Nanobody replacements against a molybdopterin synthase subunit

The target was the bacterial molybdopterin synthase sulfur carrier subunit: MKIKVKGYFTLRKAMDNKAVLEIEMKNASLGDVLKDLSNRFGEGFSDLIFDPKTKEVKNHILILVNGRHYIFLPKRLATELKEGDEVALFPQIAGG

The starting nanobody, numbered sequentially along its chain, was: DVQLVESGGGLVQPGGSLRLSCAASGFTESIIFMGWFRQAPGKEREFIGAILVKDGYPWYAYSEKGRFTISRDNSKNTLYLQMNSLRPEDTAVYYCAALAMDGDTDEDIIYWGQGTLVTVSS

In silico complex, binder last:
């Protein structure tokens, strides 16, 4: 299945400034997609999304599946993705 | 064409409240979120919070501690910022922003309003 991924702000830069990345995965959860992206782009990407100690998604990171924040999905990071799903990633914005 | 028009700024005493409005018009793209930023003199622009258009879910900057509330009137395409217990350090120009996506090119575009000044002074 093909998944569209869009990173915004500093995540766009960490993803080699691609406006849209299409990835092909078989039977993947949202969490699996995030792992695949971390493998592709390294610590520059993963440090923006995950707490380096706990390995959990940082607070205030916004992850949308087809425009819906993952916290409103019943399975959250374990949500199984489908052909043509869109994942949008927003870093912690202007945090102070 | 595309416009974001802020209103509601002004002079207010410490401890007071203000409600800012941002009316969005002229969008042909899909708006992903609308949000509020502020910039105090000599400082960088600071994110306050935003609301996801599809969910109506407000999300706030890590540093925000509950004095401000963001809401949106879907029928009027208007974003609000309710600011309570205002302090002199809240003095800044407040900007409305919208992240929109052009469906034809899949490019994301951030639109900014002109800003509205809030002054908190005794």
């Amino acid at each position: 299945m093909k998944i569209k991924v869009k990173g915004y702000f500093t995540l766009r830069k960490a993803m080699d400034n691609k406006a849209v990345l299409e990835i092909e995965m078989k039977n993947a959860s949202l969490g699996d997609v995030l792992k695949d992206l971390s493998n592709r782009f390294g610590e520059g990407f993963s440090d923006l999304i995950f707490d380096p100690k706990t390995k959990e998604v940082k607070n205030h990171i916004l992850i949308l599946v087809n425009g819906r924040h993952y916290i409103f999905l019943p399975k959250r990071l374990a949500t199984e993705l489908k052909e043509g799903d869109e994942v949008a990633l927003f870093p912690q914005i202007a945090g102070g | 064409d595309v416009q974001l028009v802020e209103s509601g700024g002004g002079l207010v005493q410490p401890g007071g409240s203000l409600r800012l409005s941002c009316a969005a018009s002229g969008f042909t793209e899909s708006i992903i979120f609308m949000g509020w930023f502020r910039q105090a003199p000599g400082k960088e622009r600071e994110f306050i919070g935003a609301i996801l258009v599809k969910d109506g879910y407000p999300w706030y900057a890590y540093s925000e501690k509950g004095r401000f509330t963001i809401s949106r009137d879907n029928s009027k395409n208007t974003l609000y910022l309710q600011m309570n217990s205002l302090r002199p350090e809240d003095t800044a120009v407040y900007y409305c922003a919208a992240l929109a996506m052009d469906g034809d090119t899949d490019e994301d575009i951030i639109y900014w309003g002109q800003g509205t000044l809030v002054t908190v002074s005794s």

Every structure and outcome here came from computation, and no affinity was measured.

The first mutant carried Y57I in the nanobody's CDR2, where the tyrosine had rested against the target's H69, I71 and F72. The modelled interaction got weaker, so the starting design remained our baseline. The mutant could not be placed reliably on the target. A compact, branched isoleucine probably could not cover the surface that a broad aromatic ring had spanned.

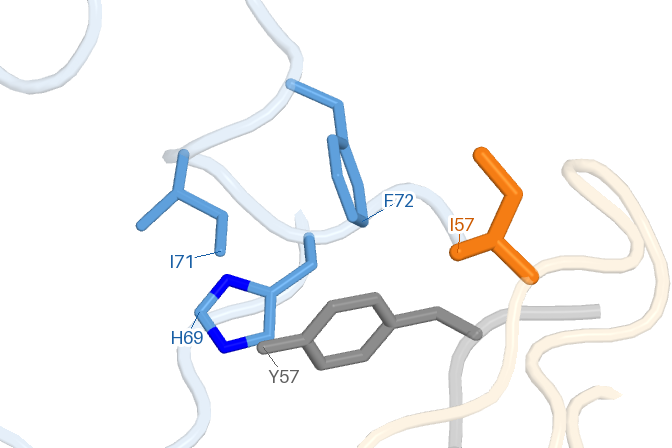
Y57I beside target H69, I71 and F72, with the old side chain in gray, the new one in orange and target residues in blue. Throughout, dashed lines are the polar contacts of just the one model drawn; the text goes by what most predictions agree on, which may be fewer bonds.

The second mutant combined L99F, M101D and D104L in CDR3. L99 had touched the target's Y8 and F90, M101 had lain against its K6, and D104 had no consistent partner. Together they strengthened the modelled interaction, and this became the baseline. F99 kept both aromatic neighbors, D101 formed a salt bridge to K6 and a hydrogen bond to Y8, and L104 stayed unengaged. Elsewhere, nanobody I32 reached target F90, and nanobody W59 reached target H60. Aromatic packing and charge pairing were both plausible contributors, but this mutant could not separate them.

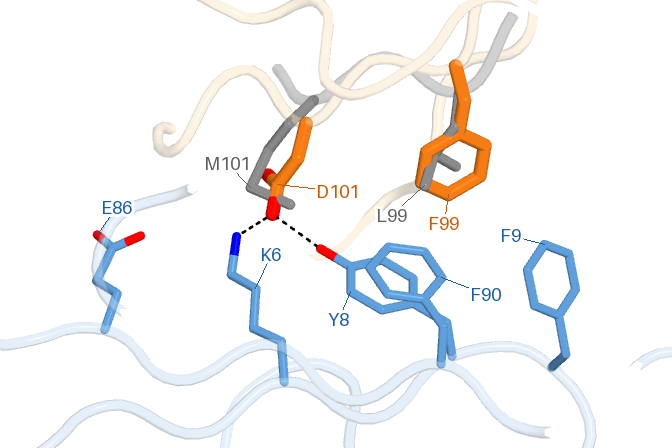
M101D and L99F with target K6, Y8, F9, E86 and F90.

Next came T105S, at a CDR3 threonine that only grazed target K6. The modelled interaction was essentially unchanged, and the replacement was not kept. Serine made no lasting contact, suggesting that the threonine's extra methyl group had contributed little.

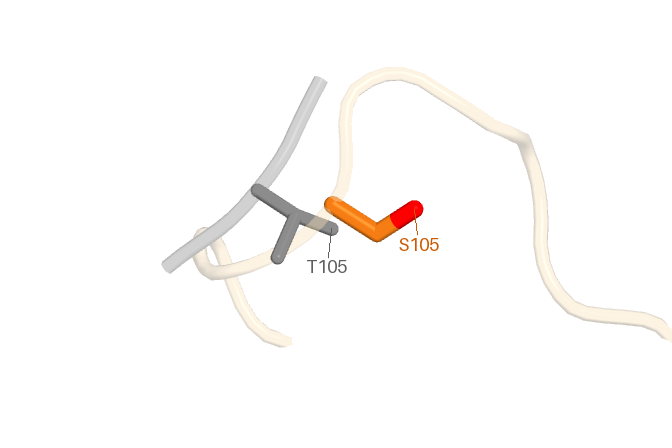
T105S, with the old binder laid onto the new pose and no target residue near enough to draw.

Back in CDR2, D55A replaced an aspartate that sat against target R68 and F72 and hydrogen-bonded to the backbone of H69. The result was a far weaker modelled interaction, with no dependable binding geometry. Alanine's side chain cannot accept a hydrogen bond, so the loop may have lost a polar anchor along with some packing.

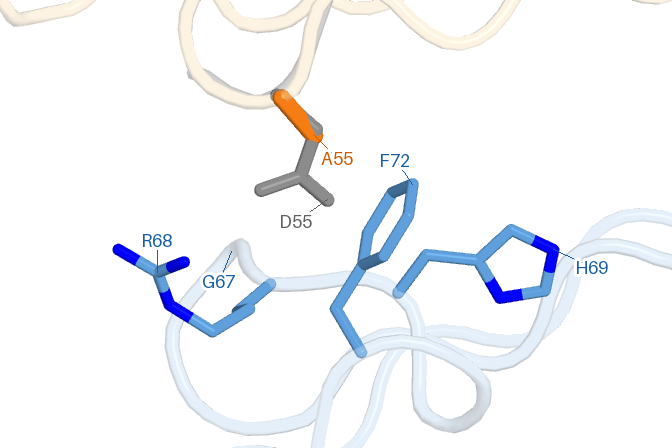
D55A laid onto the earlier pose, beside target G67, R68, H69 and F72.

I109Y put a tyrosine at a CDR3 position that had no regular contact with the target. This weakened the modelled interaction. The tyrosine found no partner either, while nanobody W59 lost its packing against target H60 and F90 and its hydrogen bond to the H60 backbone. The effect may have been indirect, through a shift in how the nanobody sat.

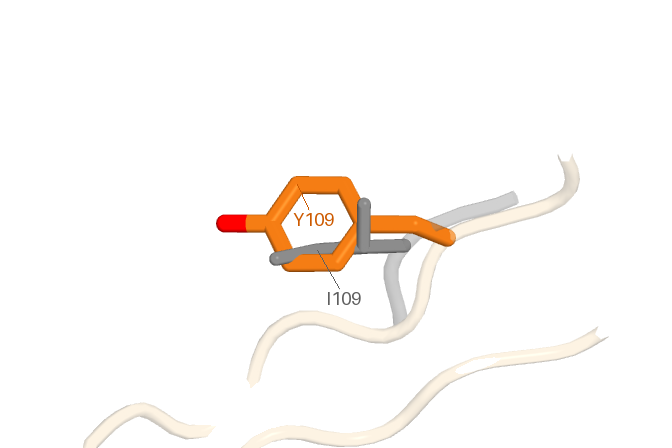
I109Y, with no target residue close enough to be shown.

The next mutant joined F33I in CDR1 with L52Y and D55Y in CDR2. On the target, F33 had touched F90, L52 had nestled against L62, L64 and H69, and D55 had met R68, F72 and the H69 backbone. The modelled interaction came out weaker, and no trustworthy pose emerged. Losing a ring, crowding a hydrophobic patch or removing the aspartate's hydrogen bond could each have been responsible.

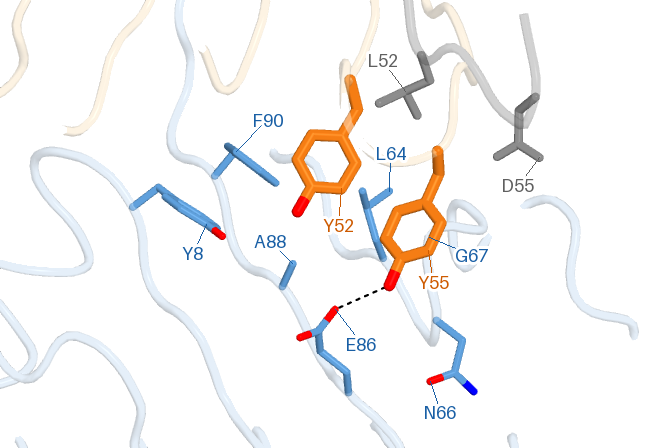
L52Y and D55Y among target residues including Y8, L64, N66, G67 and F90.

F99V exchanged the CDR3 ring lying against target Y8 and F90 for a valine. Compared with the baseline, the modelled interaction was weaker, and the nanobody's placement was uncertain. Valine is hydrophobic too, but it was probably too short to reach across both target rings.

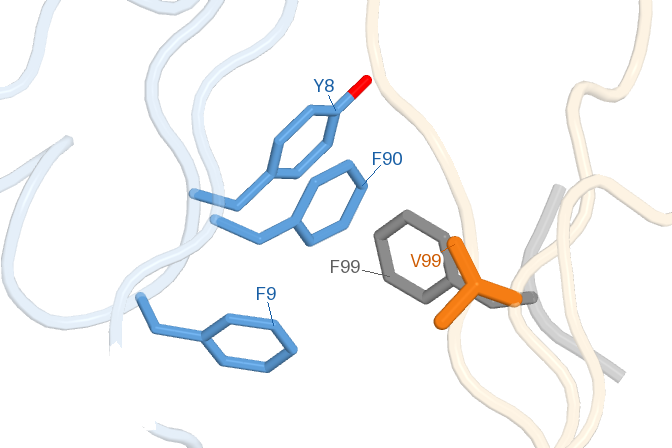
F99V near target Y8, F9 and F90.

D108R reversed the charge of a CDR3 aspartate that had touched target Y8 and formed a salt bridge with target R12. The modelled interaction became much weaker. There was no reliable pose to inspect, but placing one arginine beside another could well have turned attraction into repulsion.

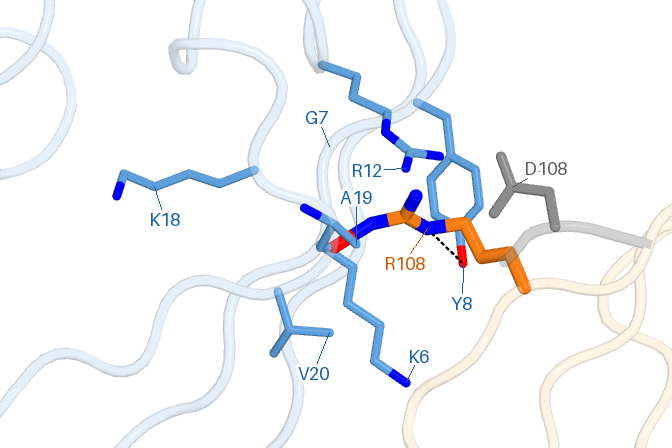
D108R with target residues including K6, Y8, R12 and K18.

I110F changed a CDR3 isoleucine that had no persistent contact with the target. Here the modelled interaction got stronger, and F110 joined the baseline. The new ring lay against target F9. Its greater reach apparently let it cover a hydrophobic surface that isoleucine had left unused.

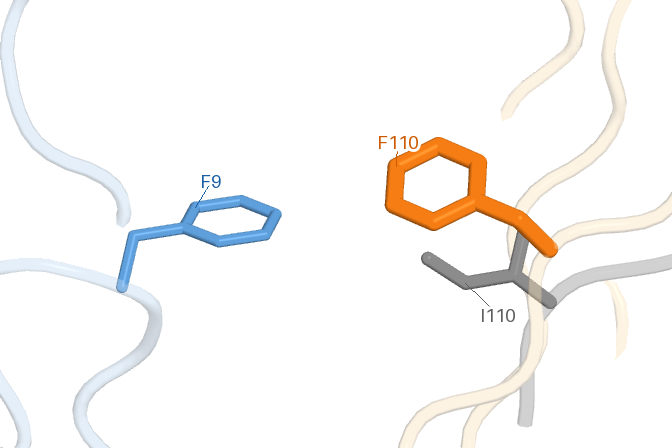
I110F beside target F9.

On this new baseline, F99Q replaced a phenylalanine that now touched target Y8, F9 and F90. A large weakening of the modelled interaction followed, and the complex had no well-defined arrangement. A flexible polar amide was presumably a poor match for three aromatic rings. Taken with the valine result, this suggested that position 99 benefited from both size and hydrophobicity.

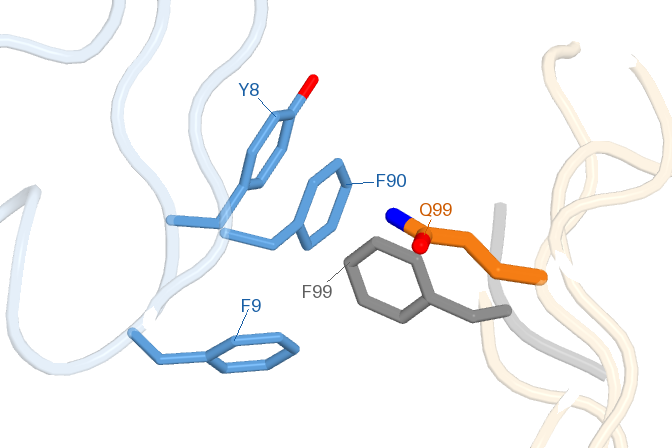
F99Q laid onto the earlier pose, with target Y8, F9 and F90.

Another mutant brought together E29D in CDR1 with T105S and I109Y in CDR3. None of the old residues steadily touched the target in this baseline. The modelled interaction stayed about level, and the baseline was retained. The new residues made no steady contacts either. The contacts did not explain why I109Y was tolerated here after being unfavorable alone on the previous baseline.

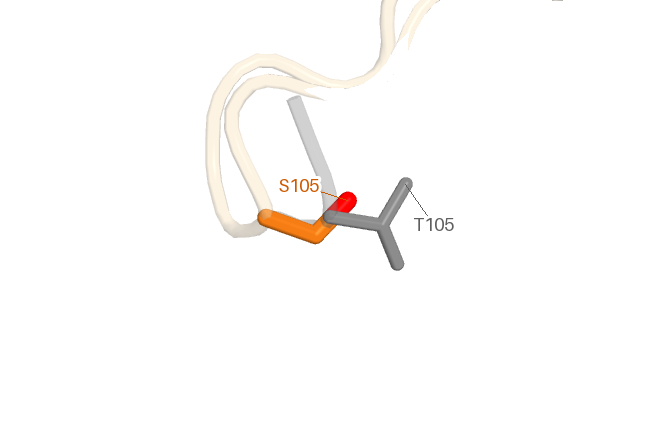
T105S, with no target residue within drawing distance.

T105S and I109Y then appeared with G103S, at a CDR3 glycine that just brushed target K6. This time the modelled interaction was far weaker. S103 still only brushed K6, and the other two remained unengaged. However, nanobody L52 lost target L62, and nanobody W59 lost its packing and hydrogen bond with target H60. Glycine permits backbone shapes that serine disfavors, so the loop may have needed it. That was only a suspicion, since this mutant also differed from the previous one in lacking E29D.

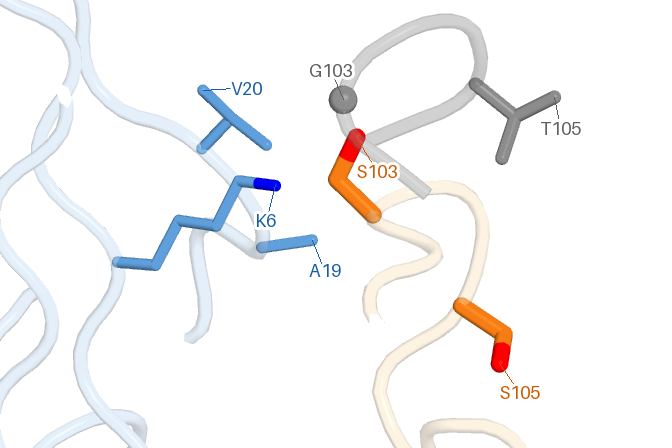
G103S and T105S near target K6, A19 and V20, with the old binder laid onto the new pose.

D101Q removed the charge from the CDR3 aspartate that formed a salt bridge with target K6 and both touched and hydrogen-bonded to target Y8. The modelled interaction weakened. Glutamine hydrogen-bonded to both residues, while nanobody D106 took over the salt bridge and moved from target A19 to V20. Nanobody I32 and F99 lost contact with target F90 and F9, respectively. A negative charge at 101 therefore seemed useful, perhaps because it satisfied K6 without disturbing the nearby packing.

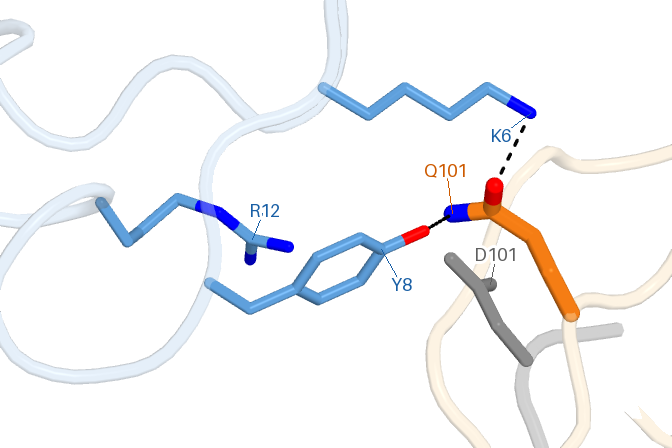
D101Q with target K6, Y8 and R12.

In CDR1, I32V trimmed one carbon from a side chain resting on target F90. That left the modelled interaction weaker. Valine only skimmed target L64 and F90, and nanobody L52 lost target L62, although nanobody D101 gained packing against target K6. Isoleucine's extra length likely helped it fill the space beside F90.

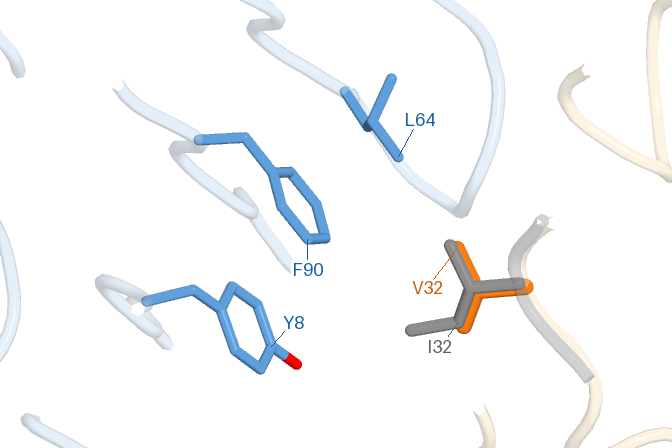
I32V beside target Y8, L64 and F90.

I32Y, D55Q and F99V changed all three CDRs at once. On the target, I32 had met F90, D55 had met F72 and the H69 backbone, and F99 had met Y8, F9 and F90. The modelled interaction weakened sharply, leaving no credible pose. F99V had already been unfavorable alone, and a bulky residue at 32 or a longer, neutral one at 55 might have added to the cost.

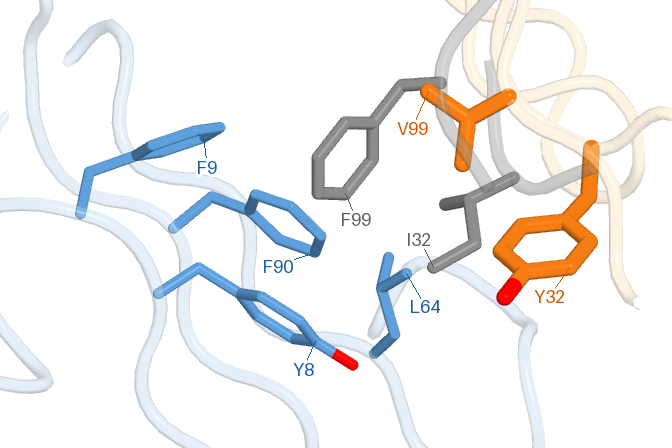
F99V and I32Y laid onto the earlier pose, with target Y8, F9, L64 and F90.

I32L in CDR1 came together with G103E and D106E in CDR3. The old residues had, respectively, rested on target F90, grazed K6 and touched A19. This mutant's modelled interaction was much weaker. L32 met target Y8 instead of F90, E103 had no stable partner, and E106 stayed against A19. Altered packing at 32 or loss of the flexible glycine could have mattered, but these modest contact changes did not readily explain so large an effect.

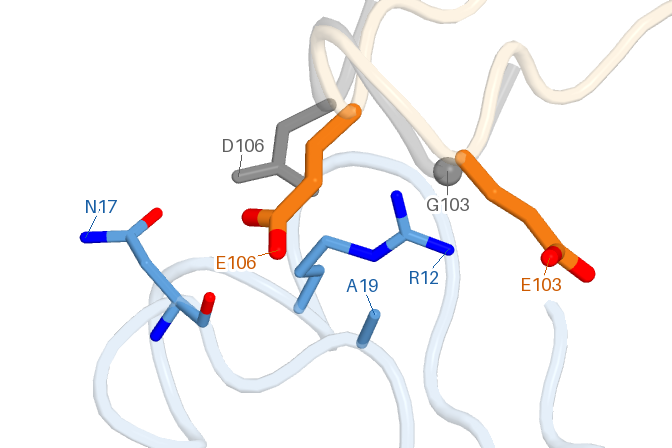
D106E and G103E near target R12, N17 and A19, with the old binder laid onto the new pose.

D108W put tryptophan in place of the CDR3 aspartate that touched target Y8 and paired with target R12. The modelled interaction grew stronger, and the replacement entered the baseline. W108 lay against target Y8, F9 and R12. Its broad ring apparently more than repaid the lost salt bridge, possibly helped by a cation–π interaction with the arginine. In that light, the trouble with D108R was more likely the added positive charge than the missing negative one.

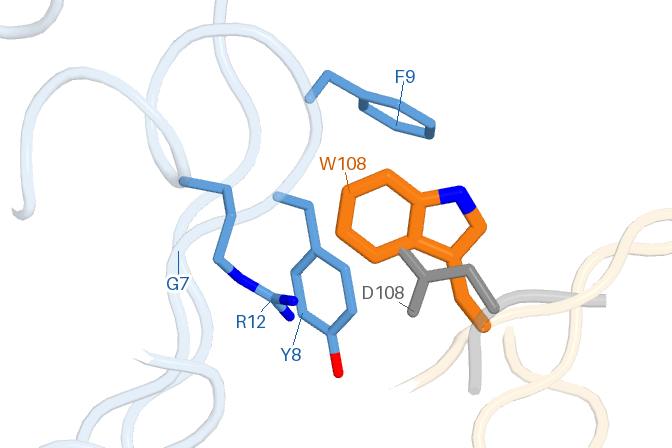
D108W with target G7, Y8, F9 and R12.

That mutant was the best design overall, carrying L99F, M101D, D104L, D108W and I110F. Its modelled interaction was far stronger than that of the starting nanobody, and its interface was predicted with moderate confidence. Its sequence was: DVQLVESGGGLVQPGGSLRLSCAASGFTESIIFMGWFRQAPGKEREFIGAILVKDGYPWYAYSEKGRFTISRDNSKNTLYLQMNSLRPEDTAVYYCAAFADDGLTDEWIFYWGQGTLVTVSS

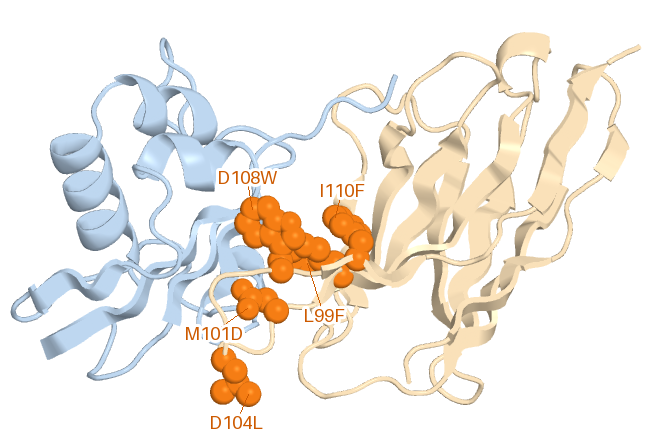
The whole final complex, with the target in pale blue, the nanobody in pale orange and side chains that differ from the start as orange spheres.

So what did this target want from a binder? The predictions favored large aromatic side chains at nanobody positions 99, 108 and 110, together covering the target's Y8, F9 and F90. Beside them, they favored an aspartate at 101 to pair with target K6 and hydrogen-bond to Y8, and an isoleucine at 32, which shared target F90 with nanobody F33. In CDR2, they favored an aspartate at 55 for the target's H69 backbone and a tyrosine at 57 across H69, I71 and F72.

Nanobody L52 and W59 added packing around target L62, and K54 hydrogen-bonded to the target's N66 backbone. Framework residues E46, F47, Y62 and S63 met the target's C-terminal tail. None of these was replaced on its own, so their preferences remained open.

The predictions argued against shrinking the side chains at 32, 55, 57 or 99, making 99 polar, neutralizing 101, or placing a positive charge at 108 beside target R12. More tentatively, they favored keeping the glycine at 103, since both mutants that replaced it had far weaker modelled interactions, although each carried other changes too.